Target, an acyl carrier protein from Pseudoalteromonas: MLDSTFENVSTKLCQFIAQSYLDDEEQILPNTPIIKLNILDSASIFDVVEFIHREFSVRLPVLEIHPDNFNSVQVLSELVYRQFSKEVEQ

Starting design, a minibinder of 84 residues: LNLYEELKDYTLEDLEKVFEEYLKIVDENANDEEIVNEVLDDFAELALIFLEKHEGKGWPELISLFVEMIKEIKRRVKEARAAQ

Predicted structure:
């Protein structure tokens, strides 16, 4: 279940970012350097933050909302998963 | 520290005034990519400062507001370029 949760987060983030900022049929992978390739800019981060809250019921801490955590879907998924894991692991 | 301290009672009206100033800058400088990117970076930073000062108070509504304001800035850039 937790591994499926991580894969679900990663898949949905890739889909959202590709659908939001790329042309039809274009896709990204978890390791795609989305900031370096200018797929996301610092302002677009708020779109992703809103999506994360809407889709996963996760409110990212304000201190985590900065470009370093959005370098790739892999990095971002790890952040989101840590929020889930804290609540689950007890 | 500077204006950040003066914005301690930072209201939505204050944010809207800053937003309007940035719209004016992009209207006048839409073809200068460095200025446009600087506006977006600066607004994003100010939005995060505002969110931090209002931590936990209407977080989802504030995020949605920032998204809409950023979309409007980008729309005005496209609109101003099309008028050229």
């Amino acid at each position: 279940m937790l591994d499926s949760t991580f894969e679900n987060v990663s898949t949905k983030l890739c889909q959202f970012i590709a659908q939001s900022y790329l042309d039809d049929e274009e896709q990204i992978l978890p390791n795609t350097p989305i900031i370096k390739l200018n797929i996301l800019d610092s302002a677009s981060i708020f779109d992703v933050v809103e999506f994360i809250h809407r889709e996963f019921s996760v409110r990212l801490p304000v201190l985590e909302i900065h470009p370093d955590n959005f370098n790739s879907v892999q990095v971002l998924s790890e952040l989101v998963y840590r929020q889930f894991s804290k609540e689950v692991e007890q | 520290l500077n204006l950040y301290e003066e914005l301690k009672d930072y209201t939505l009206e204050d944010l809207e005034k800053v937003f309007e100033e940035y719209l004016k800058i992009v209207d006048e400088n839409a073809n200068d990519e460095e200025i446009v990117n600087e506006v977006l970076d600066d607004f994003a930073e100010l939005a995060l400062i505002f969110l931090e000062k209002h931590e936990g108070k209407g977080w989802p509504e504030l995020i949605s507001l920032f998204v809409e304001m950023i979309k409007e800035i980008k729309r005005r850039v496209k609109e101003a370029r099309a008028a050229q």

The site centres on a helical stretch of the target that carries Ala43, Phe46, Asp47, Val49, Glu50 and His53. Loops on either side contribute Asp41 and Ser42, and Arg59, Val62 and Ile65.

The binder meets this surface with its third and fourth helices. Its Ala47, Leu48, Ile63, Phe66, Val67 and Ile70 surround the ring of target Phe46, while its Trp59 lies against target Val49, His53 and Arg59. Three polar links complete the interface: binder Asp41 to target Ser42, binder Ser64 to target Glu50, and binder Lys74 to target Asp41.

All structures and binding effects described here are computed, not measured, and may be mistaken. Each variant is made from, and compared with, the best design so far, called the working design. Replacements are always in the binder.

## Variant 1: Leu48Ile/Trp59Arg

With Leu48Ile/Trp59Arg, the design ranks worse. Trp59, on the fourth helix, rests against target Val49, His53 and Arg59, whereas the arginine only grazes target Val62. On the third helix, Ile48 keeps leucine's contact with target Phe46 but exchanges Ile65 for Ser42. The whole binder shifts, and its Asp41 loses the hydrogen bond to target Ser42 and approaches the like-charged target Asp41. Trading a broad ring for a flexible cation near the target's own arginine is a plausible cause, though the two replacements are not separated. The starting design remains the working design.

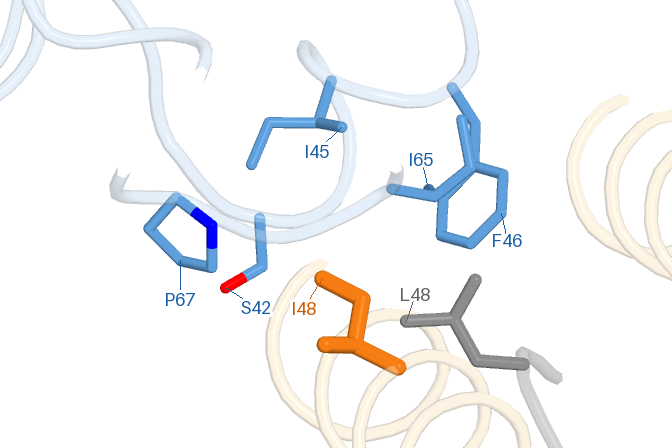
Leu48Ile near target Ser42, Phe46 and Ile65, with the old side chain in gray, the new one in orange and target residues in blue. Here and below, any dashes link polar atoms that lie close in one sampled model; only those that persist from model to model count as bonds in the text.

## Variant 2: Pro60Asp/Phe66Arg

Predicted affinity is far lower for Pro60Asp/Phe66Arg. In the working design, Pro60 touches target His53 and Arg59, and Phe66 packs against target Phe46. The variant has no reliable binding arrangement, so its contacts cannot be read. Both replacements put charge where there was nonpolar packing, which could be especially costly beside Phe46, but either may be responsible.

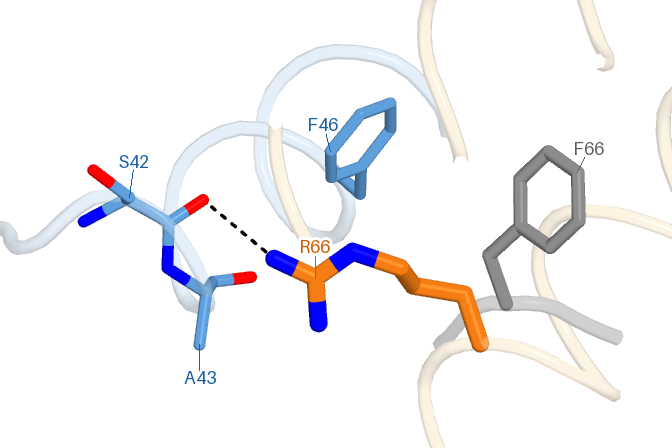
Phe66Arg beside target Ser42, Ala43 and Phe46.

## Variant 3: Lys74Val

The single replacement Lys74Val ranks far worse. Lys74 reaches from the fourth helix to form a salt bridge with target Asp41. Valine is short and uncharged and cannot do the same, and the model no longer settles on a placement for the binder. This suggests that the charge pair helps to fix one end of the interface.

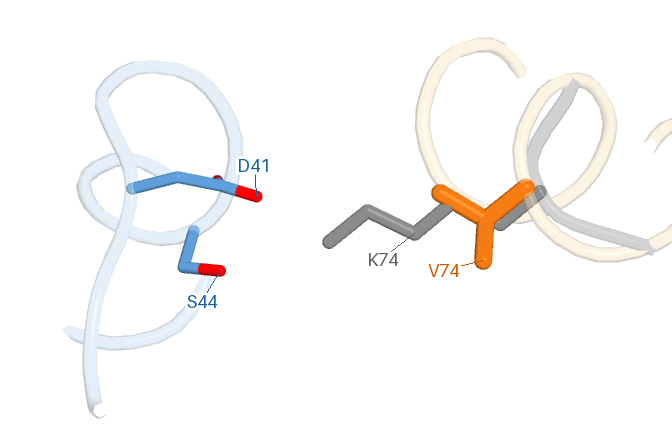
Lys74Val near target Asp41 and Ser44, with the variant laid onto the earlier design's pose.

## Variant 4: Leu48Trp/Ile70Leu

The modelled interface deteriorates sharply with Leu48Trp/Ile70Leu. Leu48 sits against target Phe46 and Ile65, and Ile70 against target Ala43 and Phe46. No dependable complex emerges once they are replaced. Both new residues are hydrophobic, so shape is the likelier problem: tryptophan adds considerable bulk, and leucine moves the branch point of the side chain at position 70.

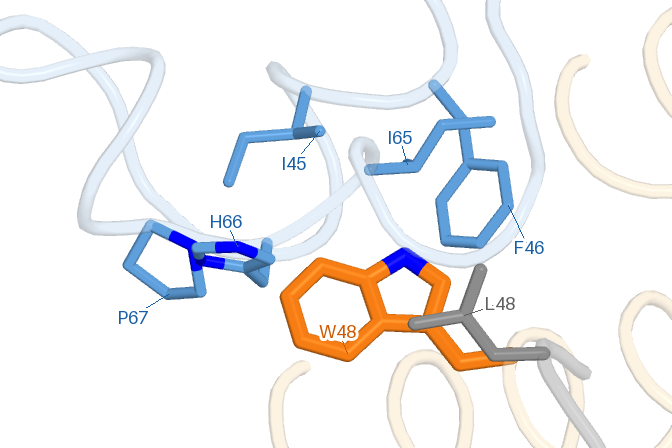
Leu48Trp among target Ile45, Phe46, Ile65, His66 and Pro67.

## Variant 5: Asp41Tyr/Leu48Tyr

Asp41Tyr/Leu48Tyr ranks far below the working design. It removes the binder carboxylate that hydrogen-bonds to target Ser42 and puts a ring in place of the leucine beside target Phe46 and Ile65. The binder's position becomes uncertain. As with tryptophan, an aromatic residue at position 48 may be too large, although each has been tried with a second replacement that could also explain the result.

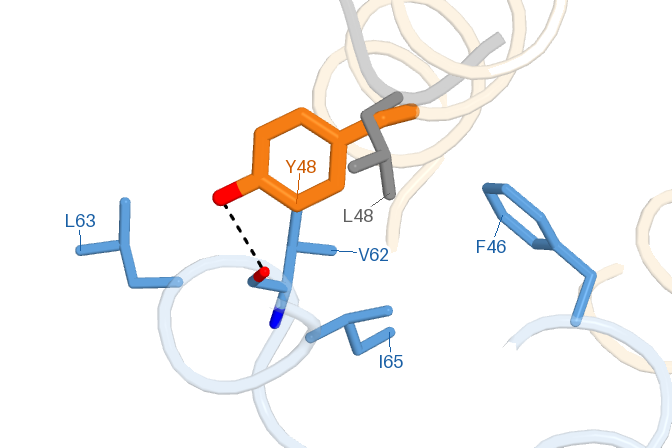
Leu48Tyr with target Phe46, Val62, Leu63 and Ile65.

## Variant 6: Val67Thr

Val67Thr gives a much lower predicted affinity. Val67 packs against target Phe46, Asp47 and Glu50, and with threonine there the binder cannot be placed with confidence. The two side chains are nearly the same shape, differing by a hydroxyl in place of a methyl group. The position therefore seems to need a nonpolar surface despite its two acidic neighbours, perhaps because a hydroxyl buried against Phe46 gives up water without finding a good partner.

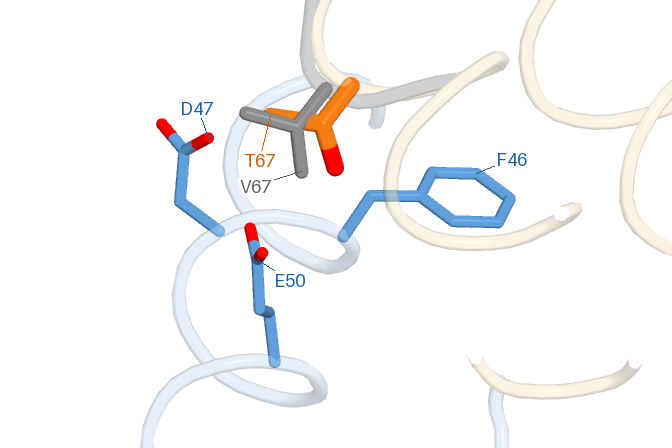
Val67Thr facing target Phe46, Asp47 and Glu50.

## Variant 7: Pro60Tyr

On its own, Pro60Tyr ranks worse. Proline, near the start of the fourth helix, contacts target His53 and Arg59, while tyrosine keeps only His53. The large ring gains no new partner and may be awkward to accommodate at this edge of the site.

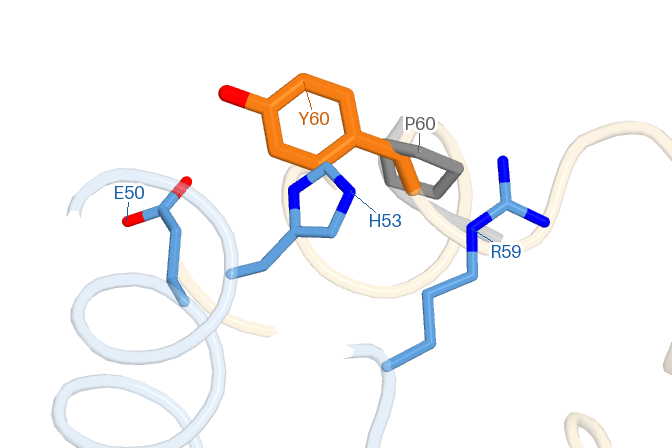
Pro60Tyr near target Glu50, His53 and Arg59.

## Variant 8: Pro60Ala

The modelled interface improves with Pro60Ala. Alanine only brushes target His53 and gives up proline's contact with target Arg59, so added packing does not explain the gain. Alanine suits a helix, and its small size may let the neighbouring binder Trp59 settle more comfortably. This also suggests that tyrosine's difficulty is its bulk, since both replacements lose Arg59. The variant becomes the working design.

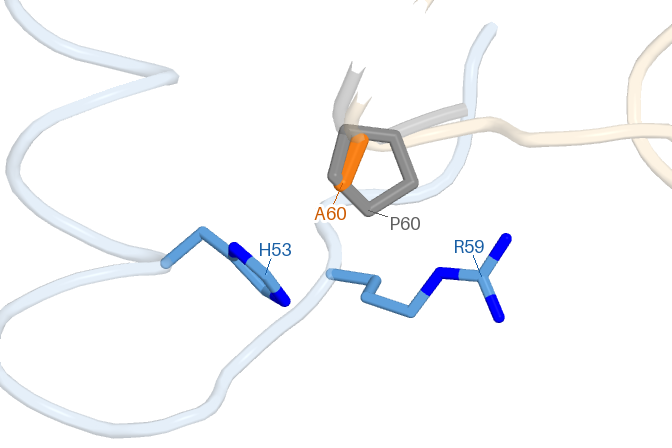
Pro60Ala beside target His53 and Arg59.

## Variant 9: Lys78Arg

Lys78Arg leaves the ranking essentially unchanged. Position 78 lies farther along the fourth helix, and neither side chain makes a lasting contact with the target. Exchanging one positive residue for another here offers little to gain or lose, and lysine stays.

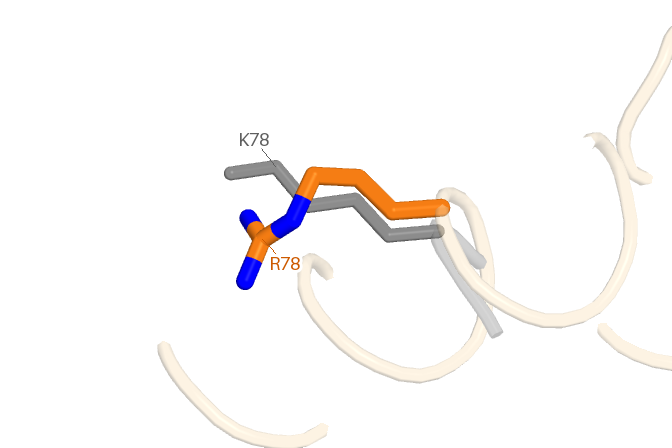
Lys78Arg, with no target residue close enough to be drawn.

## Variant 10: Glu55Lys

Predicted affinity is lower with Glu55Lys. Glu55, in the loop between the binder's third and fourth helices, makes only a glancing contact with target Val62, and lysine makes no steady contact at all. So small a difference hardly explains the result. The charge reversal may affect the loop itself, and the glutamate is kept.

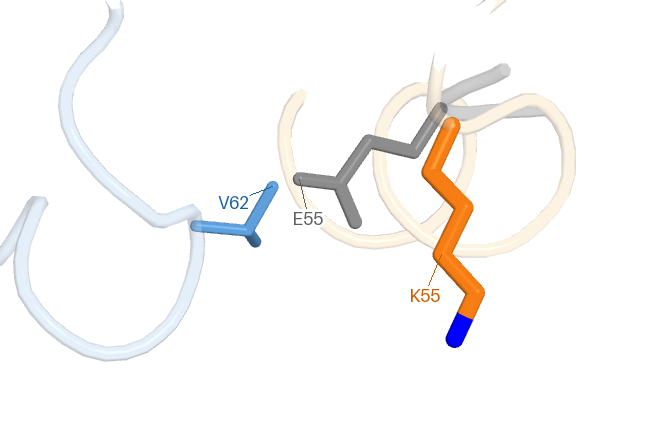
Glu55Lys near target Val62.

## Variant 11: Leu48Ile/Lys74Arg

The pair Leu48Ile/Lys74Arg ranks better. Ile48 packs against target Phe46 and Ile65, just as leucine does. Arg74 preserves the salt bridge to target Asp41, though not the hydrogen bond to target Ser44 that lysine makes in the working design. Both replacements conserve the chemistry of their positions and may refine the fit, but the contacts do not show which one helps. Since isoleucine is acceptable here, Trp59Arg becomes the stronger suspect in variant 1. Both replacements join Ala60 in the working design.

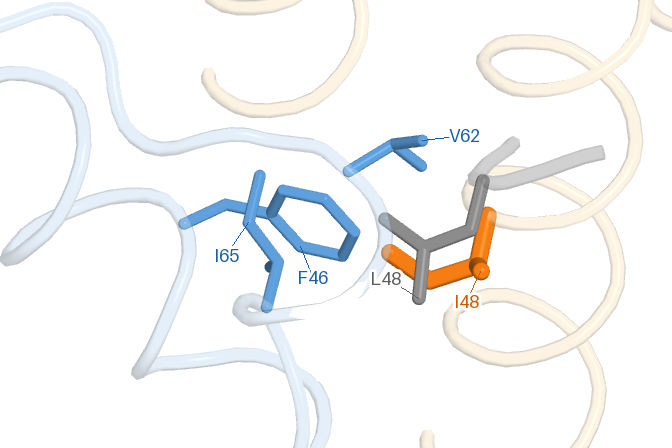
Leu48Ile with target Phe46, Val62 and Ile65.

## Variant 12: Ala44Ile/Trp59Ile

With Ala44Ile/Trp59Ile, predicted affinity is far lower. Ala44 lies against target Ser42. Trp59 by now covers target Val49, His53, Arg59 and Leu60 and hydrogen-bonds to the backbone of Leu60. The variant yields no trustworthy arrangement of the two chains. Isoleucine can neither span tryptophan's surface nor donate a side-chain hydrogen bond, and at position 44 it may crowd the serine. Either effect could account for the loss.

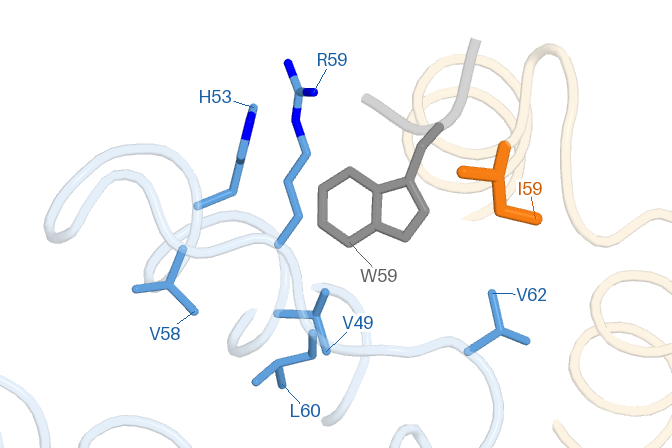
Trp59Ile among target Val49, His53, Val58, Arg59, Leu60 and Val62.

## Variant 13: Ile48Thr/Glu52Phe

The modelled interface deteriorates with Ile48Thr/Glu52Phe. Where Ile48 packs against target Phe46 and Ile65, the smaller, polar threonine only skims these residues and Val62. One turn along the third helix, Phe52 keeps glutamate's contact with target Val62 and adds Leu63. The likeliest reading is that extra contact at the rim does not make up for looser packing beside Phe46.

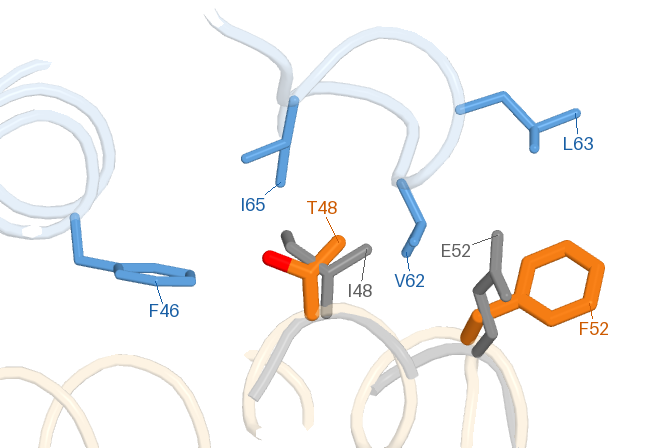
Ile48Thr/Glu52Phe facing target Phe46, Val62, Leu63 and Ile65.

## Variant 14: Leu1Ser/Glu68Arg

Leu1Ser/Glu68Arg ranks better. Neither the N-terminal position nor position 68 on the fourth helix has a steady contact with the target, before or after. Elsewhere, the hydrogen bond from binder Ser64 to target Glu50 disappears, so the contacts do not explain the gain. A less negative binder might suit this acidic part of the target, but that is conjecture. Both replacements are carried into the working design.

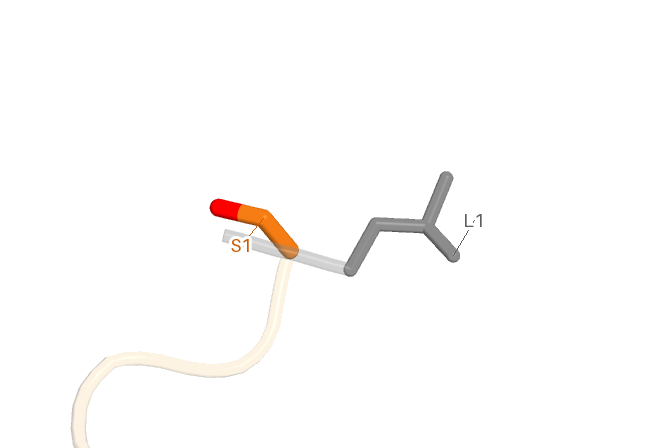
Leu1Ser, which has no target residue near enough to show.

## Variant 15: Glu52Arg/Arg74Phe

For Glu52Arg/Arg74Phe, predicted affinity is much lower. Arg52 adds target Leu63 to the existing contact with Val62. Phe74 packs against target Ala43, but the salt bridge to target Asp41 is gone, and binder Trp59 loses both its packing and its hydrogen bond with target Leu60. A new salt bridge from binder Lys71 to target Asp47 and the return of the Ser64 hydrogen bond do not compensate. Together with Lys74Val, this points to a need for positive charge at position 74, although Arg52 may contribute.

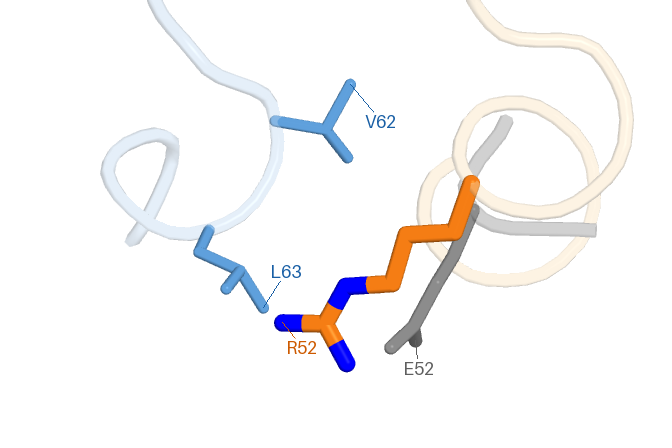
Glu52Arg beside target Val62 and Leu63.

## Variant 16: Glu52Tyr

Glu52Tyr ranks about level with the working design. Tyrosine retains the contact with target Val62 and adds Leu63, as phenylalanine and arginine do. Tested alone, that extra reach brings no evident benefit, so Glu52 stays. The tolerance of a ring here also supports Ile48Thr as the main liability in variant 13.

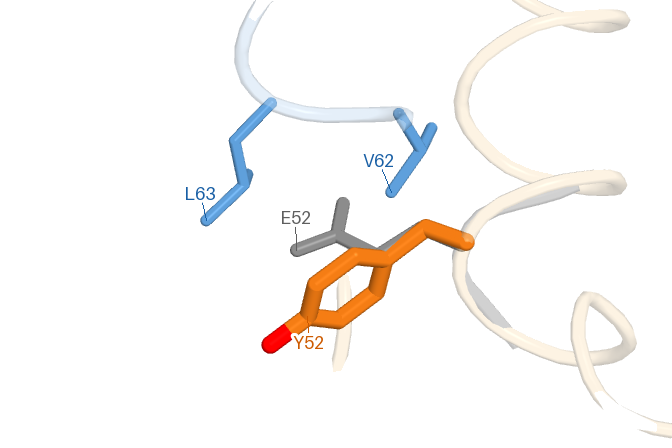
Glu52Tyr against target Val62 and Leu63.

## Variant 17: Glu55Gly/Trp59Tyr

Glu55Gly/Trp59Tyr ranks worse. Neither residue at position 55 has a steady contact with the target. Tyr59 keeps tryptophan's packing with target Arg59 and Leu60, along with the backbone hydrogen bond, but exchanges target Val49 and His53 for Val62 and Ile65. The smaller ring thus seems to reproduce only part of tryptophan's role. Glycine may also loosen the binder loop, so the loss cannot be assigned to tyrosine alone. Neither replacement is kept.

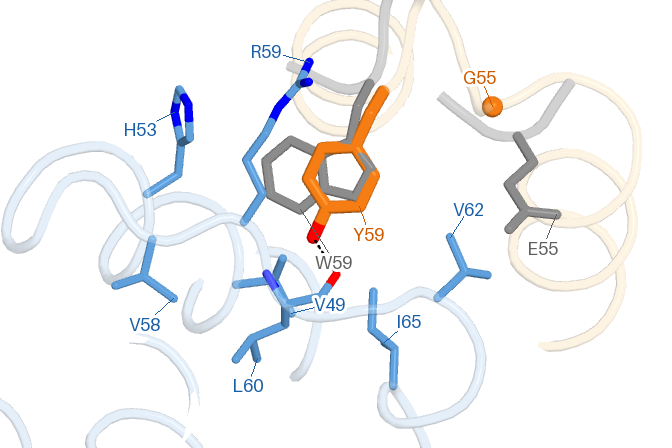
Trp59Tyr/Glu55Gly, with target Val49, His53, Val58, Arg59, Leu60, Val62 and Ile65.

## The final design

The best design overall is variant 14, which carries Leu1Ser/Leu48Ile/Pro60Ala/Glu68Arg/Lys74Arg. It ranks far better than the starting design, and its interface is predicted with confidence.

Final sequence: SNLYEELKDYTLEDLEKVFEEYLKIVDENANDEEIVNEVLDDFAELAIIFLEKHEGKGWAELISLFVRMIKEIRRRVKEARAAQ

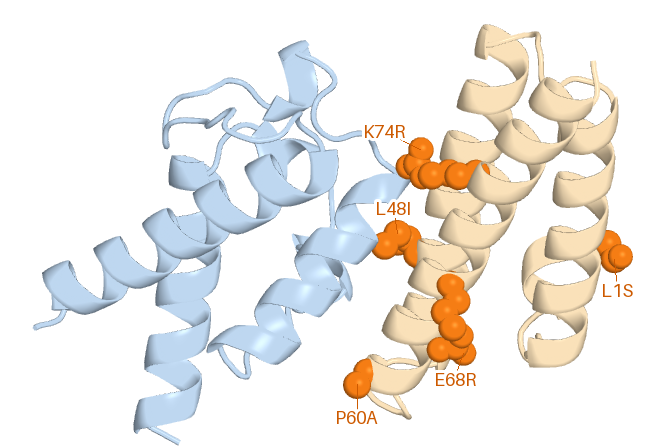
The final complex, with the target in pale blue, the binder in pale orange and the side chains that differ from the start as orange spheres.

## What this target wants

The predictions favor a closely fitted nonpolar surface around target Phe46, supplied by binder Ala47, Ile48, Ile63, Phe66, Val67 and Ile70. Position 48 does best with a medium-sized aliphatic side chain, and position 67 with a nonpolar one, since even threonine is poorly tolerated there. Variants that put a ring or a threonine at 48, or a charge at 66, all rank worse, though each contains a second replacement.

Two further features appear to hold the ends of this patch. One is a long, positive side chain at binder position 74, paired with target Asp41. The other is binder Trp59, which spans target Val49, His53, Arg59 and Leu60 and hydrogen-bonds to the Leu60 backbone. No variant that replaces this tryptophan matches its working design. Next to it, the predictions prefer a small alanine at position 60 to proline or tyrosine. Binder Asp41 and Ala44 remain against target Ser42, but neither has been tested alone.

The changes to avoid are those that bring polarity or bulk next to target Phe46, remove the positive charge at binder position 74, or put lysine at 55. Enlarging binder position 52 to reach target Leu63 brings no predicted advantage, a reminder that more contact does not by itself make a better design.